Engineer: The target is an adenylyltransferase/cytidyltransferase family protein from Myroides: MKTGITFIAFDHLHAGYISMLEEAKSQCDYLIVGLQTNPNNKKDYKVLTPKSLVERYIQLNACKYVDEIVPYITDQDLEDIMCSFNIDVRIIGEEYKGKNFTAKSYCLKKGIEIYYNKR

The starting design is an 88-residue minibinder: GSLISEAELARADREAEAKLEPMMERAIEKMKRWAKRPPGPPDSPEWKRRREEIREDRAMPEELLSKDYPALFAELQRRARAAGGGRD

Computed backbone of the complex, before any changes:
Amino acid sequence: MKTGITFIAFDHLHAGYISMLEEAKSQCDYLIVGLQTNPNNKKDYKVLTPKSLVERYIQLNACKYVDEIVPYITDQDLEDIMCSFNIDVRIIGEEYKGKNFTAKSYCLKKGIEIYYNKR
Amino acid sequence: GSLISEAELARADREAEAKLEPMMERAIEKMKRWAKRPPGPPDSPEWKRRREEIREDRAMPEELLSKDYPALFAELQRRARAAGGGRD
């Protein structure tokens, strides 16, 4: 079973994000999605956005391309996730091609495939 | 349809989030501990055990929301399905 992983932060799961997740799922048999939960730990009604953790979790969990959700807050949490599972492919946006990003060096060291997601 | 008002929805959301946050924090802490102890080769049984444990952890938030906050859960699922890409 080929396990893929991608990490997202979103306010709402619009069609563009769903297309990105569909492409990510096409690269693996089981897609783990890292959900950035609450980066500043402040919850007030500032213009009623961003959406709550509960709503963002339910939106992501309802997506048919998502097989597993794991939470993270910091870049270190993201790196810890990468070390916690046997990952075959890391999916990241194509804008990062030729650039550095969190846990890129870990992927290269372990021979984890990096797939640059077009959409 | 949902009979929950926006004010009731917001209140339930805040209460549910307060319960969900500790579950998410425990999952983060668990993976931090796992990162310190890599299981070794790709065919190590520990990799499978970790995946199974996380799958169980994912079931707990959905179970909490569906059991203790059913009106909130139903309304937010309805909104998620309306956005497209919902589960079959």

How does it sit?

Analyst: Every structure and binding effect here is a computed prediction, not a measurement, and may be mistaken. The binder's three helices cover two largely nonpolar patches. Binder L20, L65, F73 and L76 gather around V54 and I58 on a target helix. Binder M31, W34, W47 and I54 surround target F85 and its neighbours. Between these patches, binder M24, A27 and I28 rest on target P71, while the arginines of helix 2 supply hydrogen bonds.

Engineer: The first trial is L76Y+A80H, in helix 3. L76 lies against target V54, E55 and I58, and A80 against target Q59. What happens?

Analyst: The pair outperforms the start in silico and becomes the reference, the design that further changes build on. Y76 keeps the same partners, while H80 reaches target L13 as well as Q59. The larger side chains may cover more surface, though neither can be credited alone.

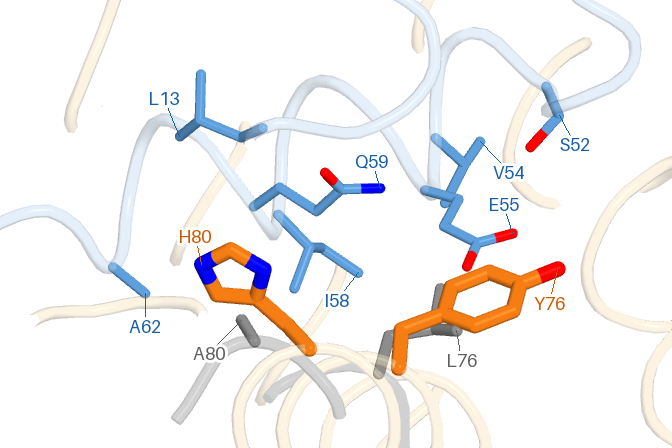
L76Y+A80H near target V54, E55, I58 and Q59, with old side chains gray, new ones orange and target residues blue. Each close-up shows one of several predicted models, with close polar atoms joined by dashes; some don't hold up in repeat predictions, and the text doesn't count them.

Engineer: What about R50F in helix 2? The arginine hydrogen-bonds to the backbone of target S84.

Analyst: The prediction is about level, so R50 stays. Phenylalanine rests against S84, perhaps trading the hydrogen bond for packing of similar value.

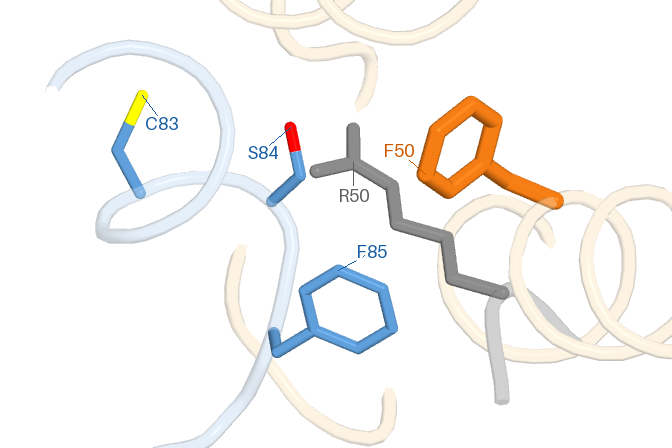
R50F beside target C83, S84 and F85.

Engineer: R87L alters the binder's tail, where arginine now touches target I18 and hydrogen-bonds to target S19. Does that matter?

Analyst: The predicted effect is neutral, and the reference stands. Leucine finds no lasting partner, which suggests the tail's contacts contribute little.

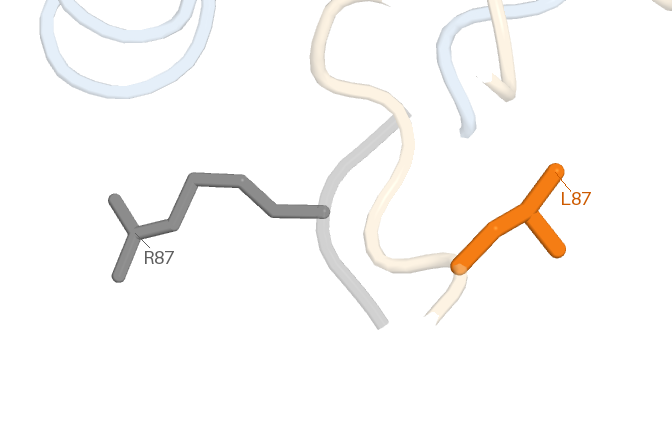
R87L, with the old binder laid onto the new pose and no target residue near enough to draw.

Engineer: Next is R58I in helix 2. R58 hydrogen-bonds to target N61 and the backbone of V66 and D67, and lies against E68 and I69. Its own backbone bonds to target Y57.

Analyst: This comes out ahead in the prediction and is the new reference. Binder I58 keeps the Y57 bond, gives up the other hydrogen bonds, and sits against target I69 and P71. Binder E62 also gains contact with Y57. A compact nonpolar side chain may suit that strand surface, and it costs less to strip of water than arginine.

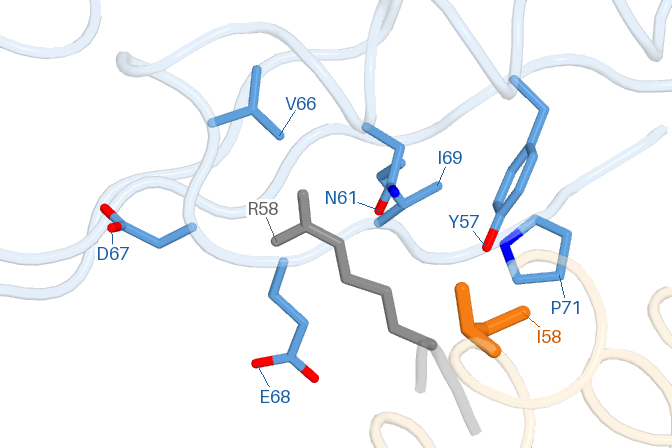
R58I among target Y57, N61, D67, I69 and P71.

Engineer: And P42H+W47F? The backbone of loop residue P42 bonds to target N86, and W47 in helix 2 covers target S84, F85 and N86.

Analyst: It underperforms badly in silico and is dropped. The binder has no reliable placement, so there are no new contacts to interpret. Losing proline's rigidity, tryptophan's breadth or both may unsettle this end of the interface.

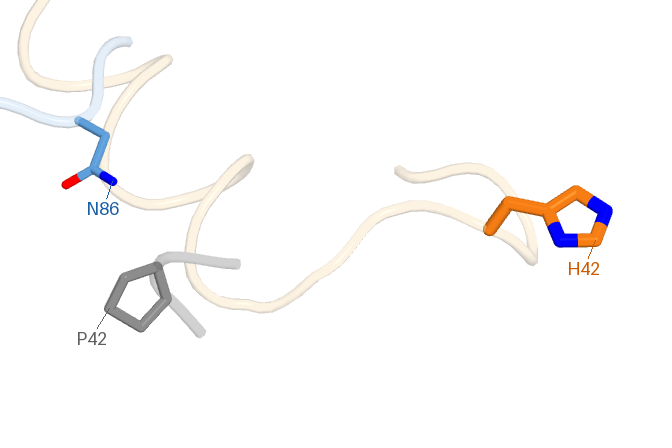
P42H near target N86, with the variant laid onto the earlier design's pose.

Engineer: How does W47Q fare alone, replacing that same ring over target S84, F85 and N86?

Analyst: The predicted effect is strongly negative, so W47 stays. The binder shifts, glutamine only grazes target D80, C83 and S84, and distant contacts with target V54 and T37 are lost. In this reference, the large ring seems to help hold the binder in position.

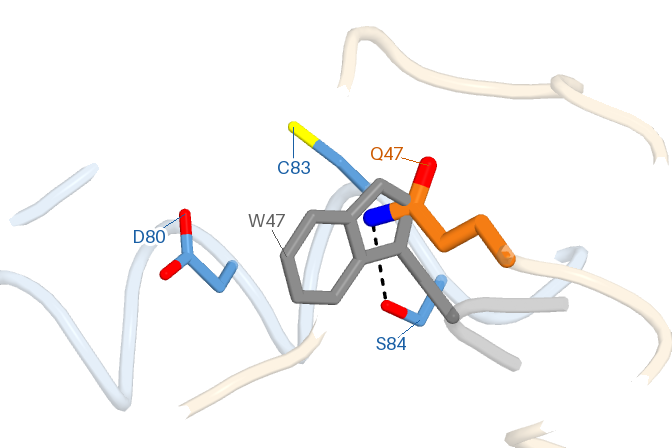
W47Q near target D80, C83 and S84, with the old binder laid onto the new pose.

Engineer: Then comes A27L+I28V+Y76L+A83L. On the target, A27 touches P71; I28 touches P71, Y72, I73 and D77; Y76 covers V54, E55 and I58; and A83 skims I18.

Analyst: The prediction hardly moves, and none is kept. L27 still meets target P71, V28 loses target Y72 and I73, L76 loses target V54, and L83 only brushes target H12. These sites may tolerate nonpolar swaps, or gains and losses may cancel.

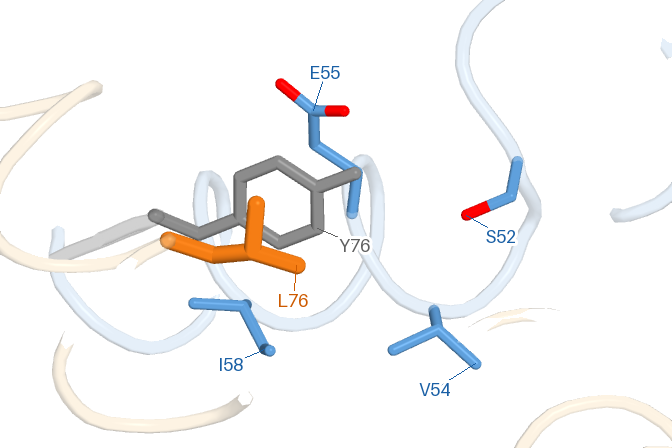
Y76L beside target S52, V54, E55 and I58.

Engineer: What of I28L+I58V? Binder I28 lies on target P71, Y72, I73 and D77, and binder I58 on target I69 and P71.

Analyst: That falls far behind in the prediction and is discarded. L28 keeps the same partners, but V58 meets target E68 and V70 in place of I69 and P71. Valine may be too short to fill the site, although leucine's different shape could also contribute.

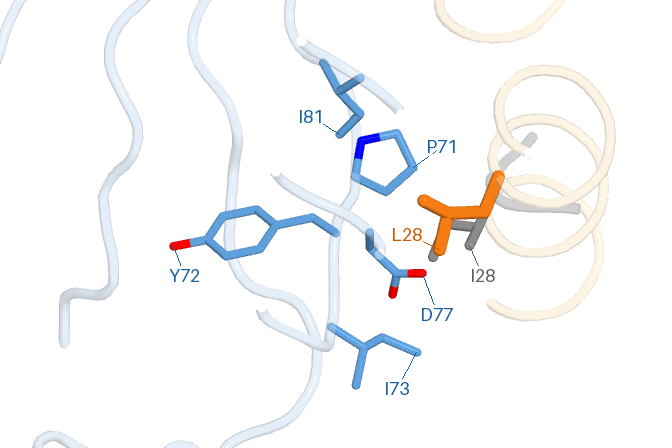
I28L against target P71, Y72, I73, D77 and I81.

Engineer: Now take A27D+W47Q+I58R+P61K. On the target, A27 meets P71 and W47 spans S84 to N86. Binder I58 touches target I69 and P71, and P61 in helix 2 touches target Y57.

Analyst: The predicted effect is positive, and all four changes enter the reference. D27 and K61 keep their predecessors' partners, Q47 rests on target F85, and R58 again hydrogen-bonds to target N61 and the D67 backbone. Binder W34 gains contact with target S84 and F85, and binder P39 with S84, which may make up for the missing tryptophan. W47Q alone is strongly unfavorable in the prediction, and I58R undoes an earlier gain, so these positions appear to depend on their surroundings.

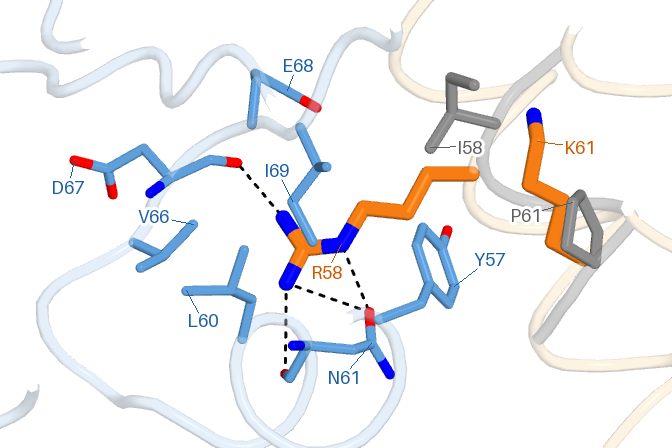
I58R+P61K near target Y57, N61, D67 and I69.

Engineer: How about P39V+Y76F? Loop residue P39 sits on target S84 and F85, and Y76 on target V54, E55 and I58.

Analyst: It roughly ties in silico, leaving the reference in place. V39 touches target F85 and N86, and F76 keeps tyrosine's partners, so the hydroxyl looks dispensable.

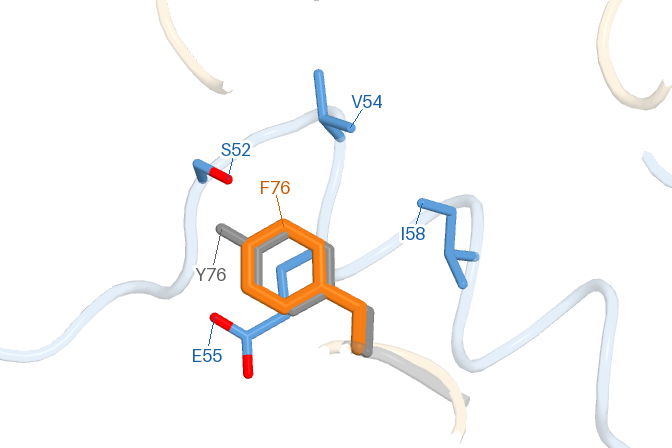
Y76F beside target S52, V54, E55 and I58.

Engineer: W34F replaces the helix 1 ring that lies on target S84 and F85. What follows?

Analyst: There is no clear predicted difference, and W34 stays. The smaller ring keeps only S84, but other binder residues still surround F85, which may cushion the loss.

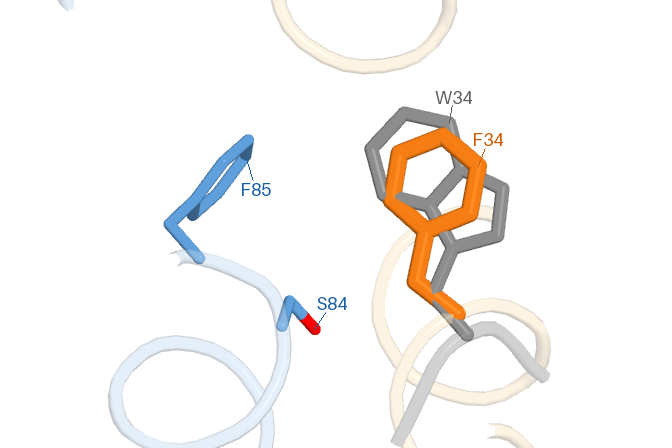
W34F beside target S84 and F85.

Engineer: And P41Y, where the binder's loop backbone hydrogen-bonds to target N86?

Analyst: It comes out even in the prediction and is not adopted. Tyrosine keeps the bond, presumably because a backbone contact asks little of the side chain.

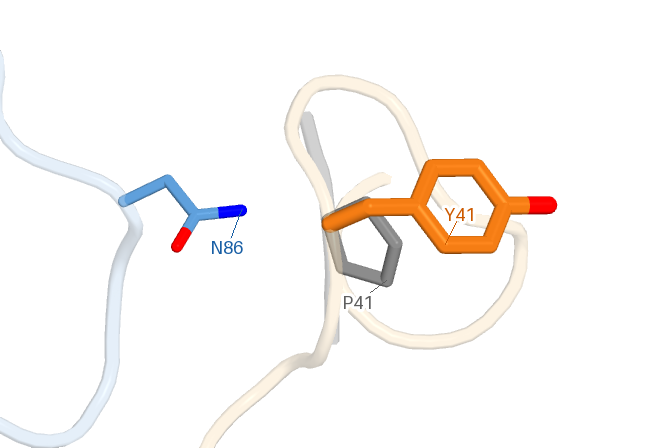
P41Y next to target N86.

Engineer: Next is K32H+H80Q. K32 in helix 1 scarcely reaches target D80. H80 nestles among target Y17, I18, Q59, A62 and C63, hydrogen-bonding to Y17 and the A62 backbone.

Analyst: The pair performs much like the reference in silico, so neither is kept. H32 gains hydrogen bonds to target D77 and D80, while Q80 retains only packing with target Q59 and A62. A gain at one site may offset a loss at the other.

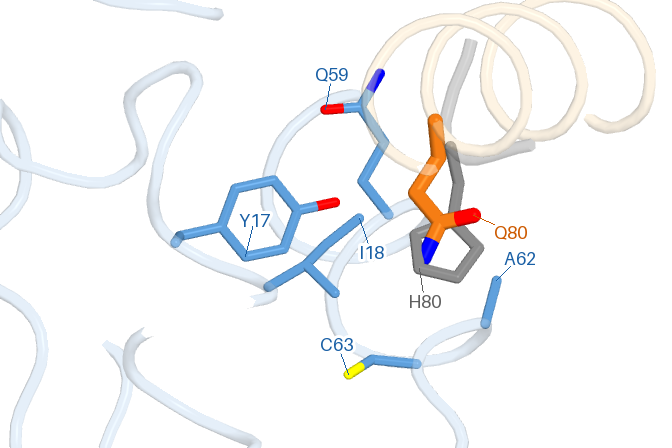
H80Q among target Y17, I18, Q59, A62 and C63.

Engineer: What does Q47M do, given that the glutamine leans on target F85?

Analyst: The predicted effect is negligible, and Q47 remains. Methionine touches the same ring, so a less polar side chain seems to add little in this setting.

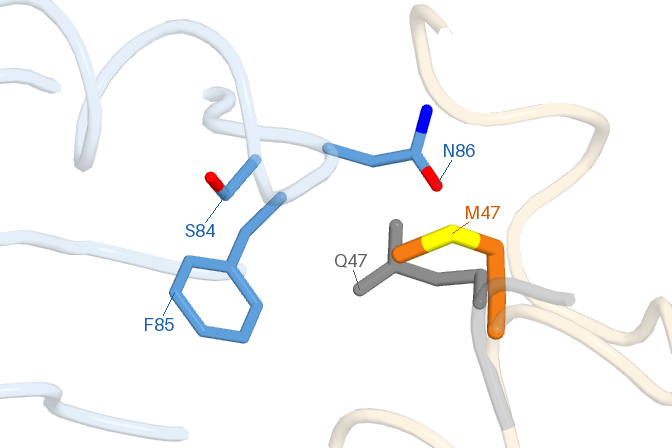
Q47M near target S84, F85 and N86.

Engineer: Consider M31K+H80M. M31 in helix 1 contacts target V70, I81 and F85, with a backbone bond to target S84. H80 occupies the site by target Y17 and A62.

Analyst: It underperforms by a wide margin in silico and is rejected. The binder adopts a different pose, where neither new residue holds a stable contact. Burying lysine's charge in a nonpolar patch is a plausible cause, but histidine's hydrogen bonds disappear too.

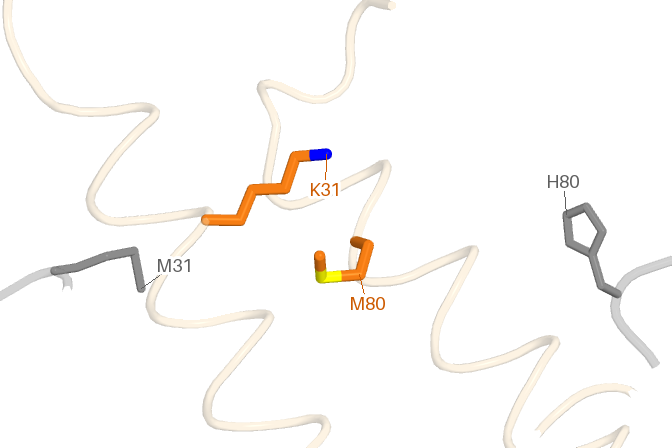
M31K+H80M, with the old binder laid onto the new pose and no target residue near enough to draw.

Engineer: And M31Q+H80M, starting from those same contacts around target F85 and Y17?

Analyst: This also lands far behind in the prediction, and the reference holds. Again the binder sits differently, with neither residue settling on the target. Glutamine is neutral, so charge alone cannot explain both results. Polarity at binder position 31, the shared H80M, or both could be responsible.

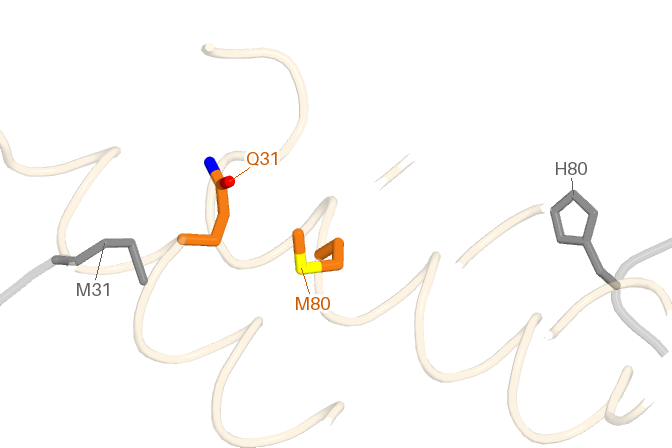
M31Q+H80M, with the old binder laid onto the new pose and no target residue within drawing range.

Engineer: Which design is best overall?

Analyst: The one carrying A27D+W47Q+P61K+L76Y+A80H, with position 58 back at arginine. It far outperforms the start in silico, and its interface is modelled with confidence. Its sequence is: GSLISEAELARADREAEAKLEPMMERDIEKMKRWAKRPPGPPDSPEQKRRREEIREDRAMKEELLSKDYPALFAEYQRRHRAAGGGRD

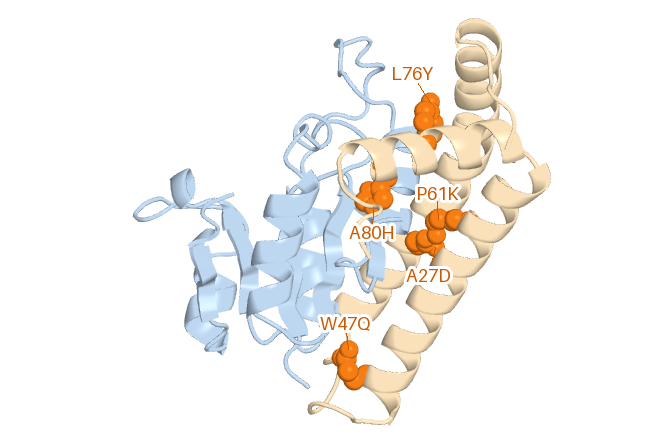
The whole final complex, with the target pale blue, the binder pale orange and side chains that differ from the start as orange spheres.

Engineer: So what does this target want from a binder?

Analyst: The predictions favor nonpolar cover over three areas. Target V54 and I58 take binder L20, L65, F73 and a bulky residue at 76, where tyrosine and phenylalanine both appear to fit. Target P71 takes binder M24 and I28. The patch around target V70, I81 and F85 takes binder M31 and I54, with an aromatic residue at 34 alongside.

Around these areas, they favor polar partners: binder H80 for target Y17 and the A62 backbone, and binder R55 and R79 for salt bridges to target E68 and E55. Binder position 58 can pack as isoleucine or hydrogen-bond as arginine, depending on the rest of the design. Position 47 accepts glutamine or methionine in a design where binder W34 and P39 also cover target S84 and F85.

The predictions argue against removing W47 without such support, pairing a polar residue at 31 with H80M, or combining valine at 58 with I28L. Extra nonpolar character at binder positions 41, 50 or 87 brings no predicted gain.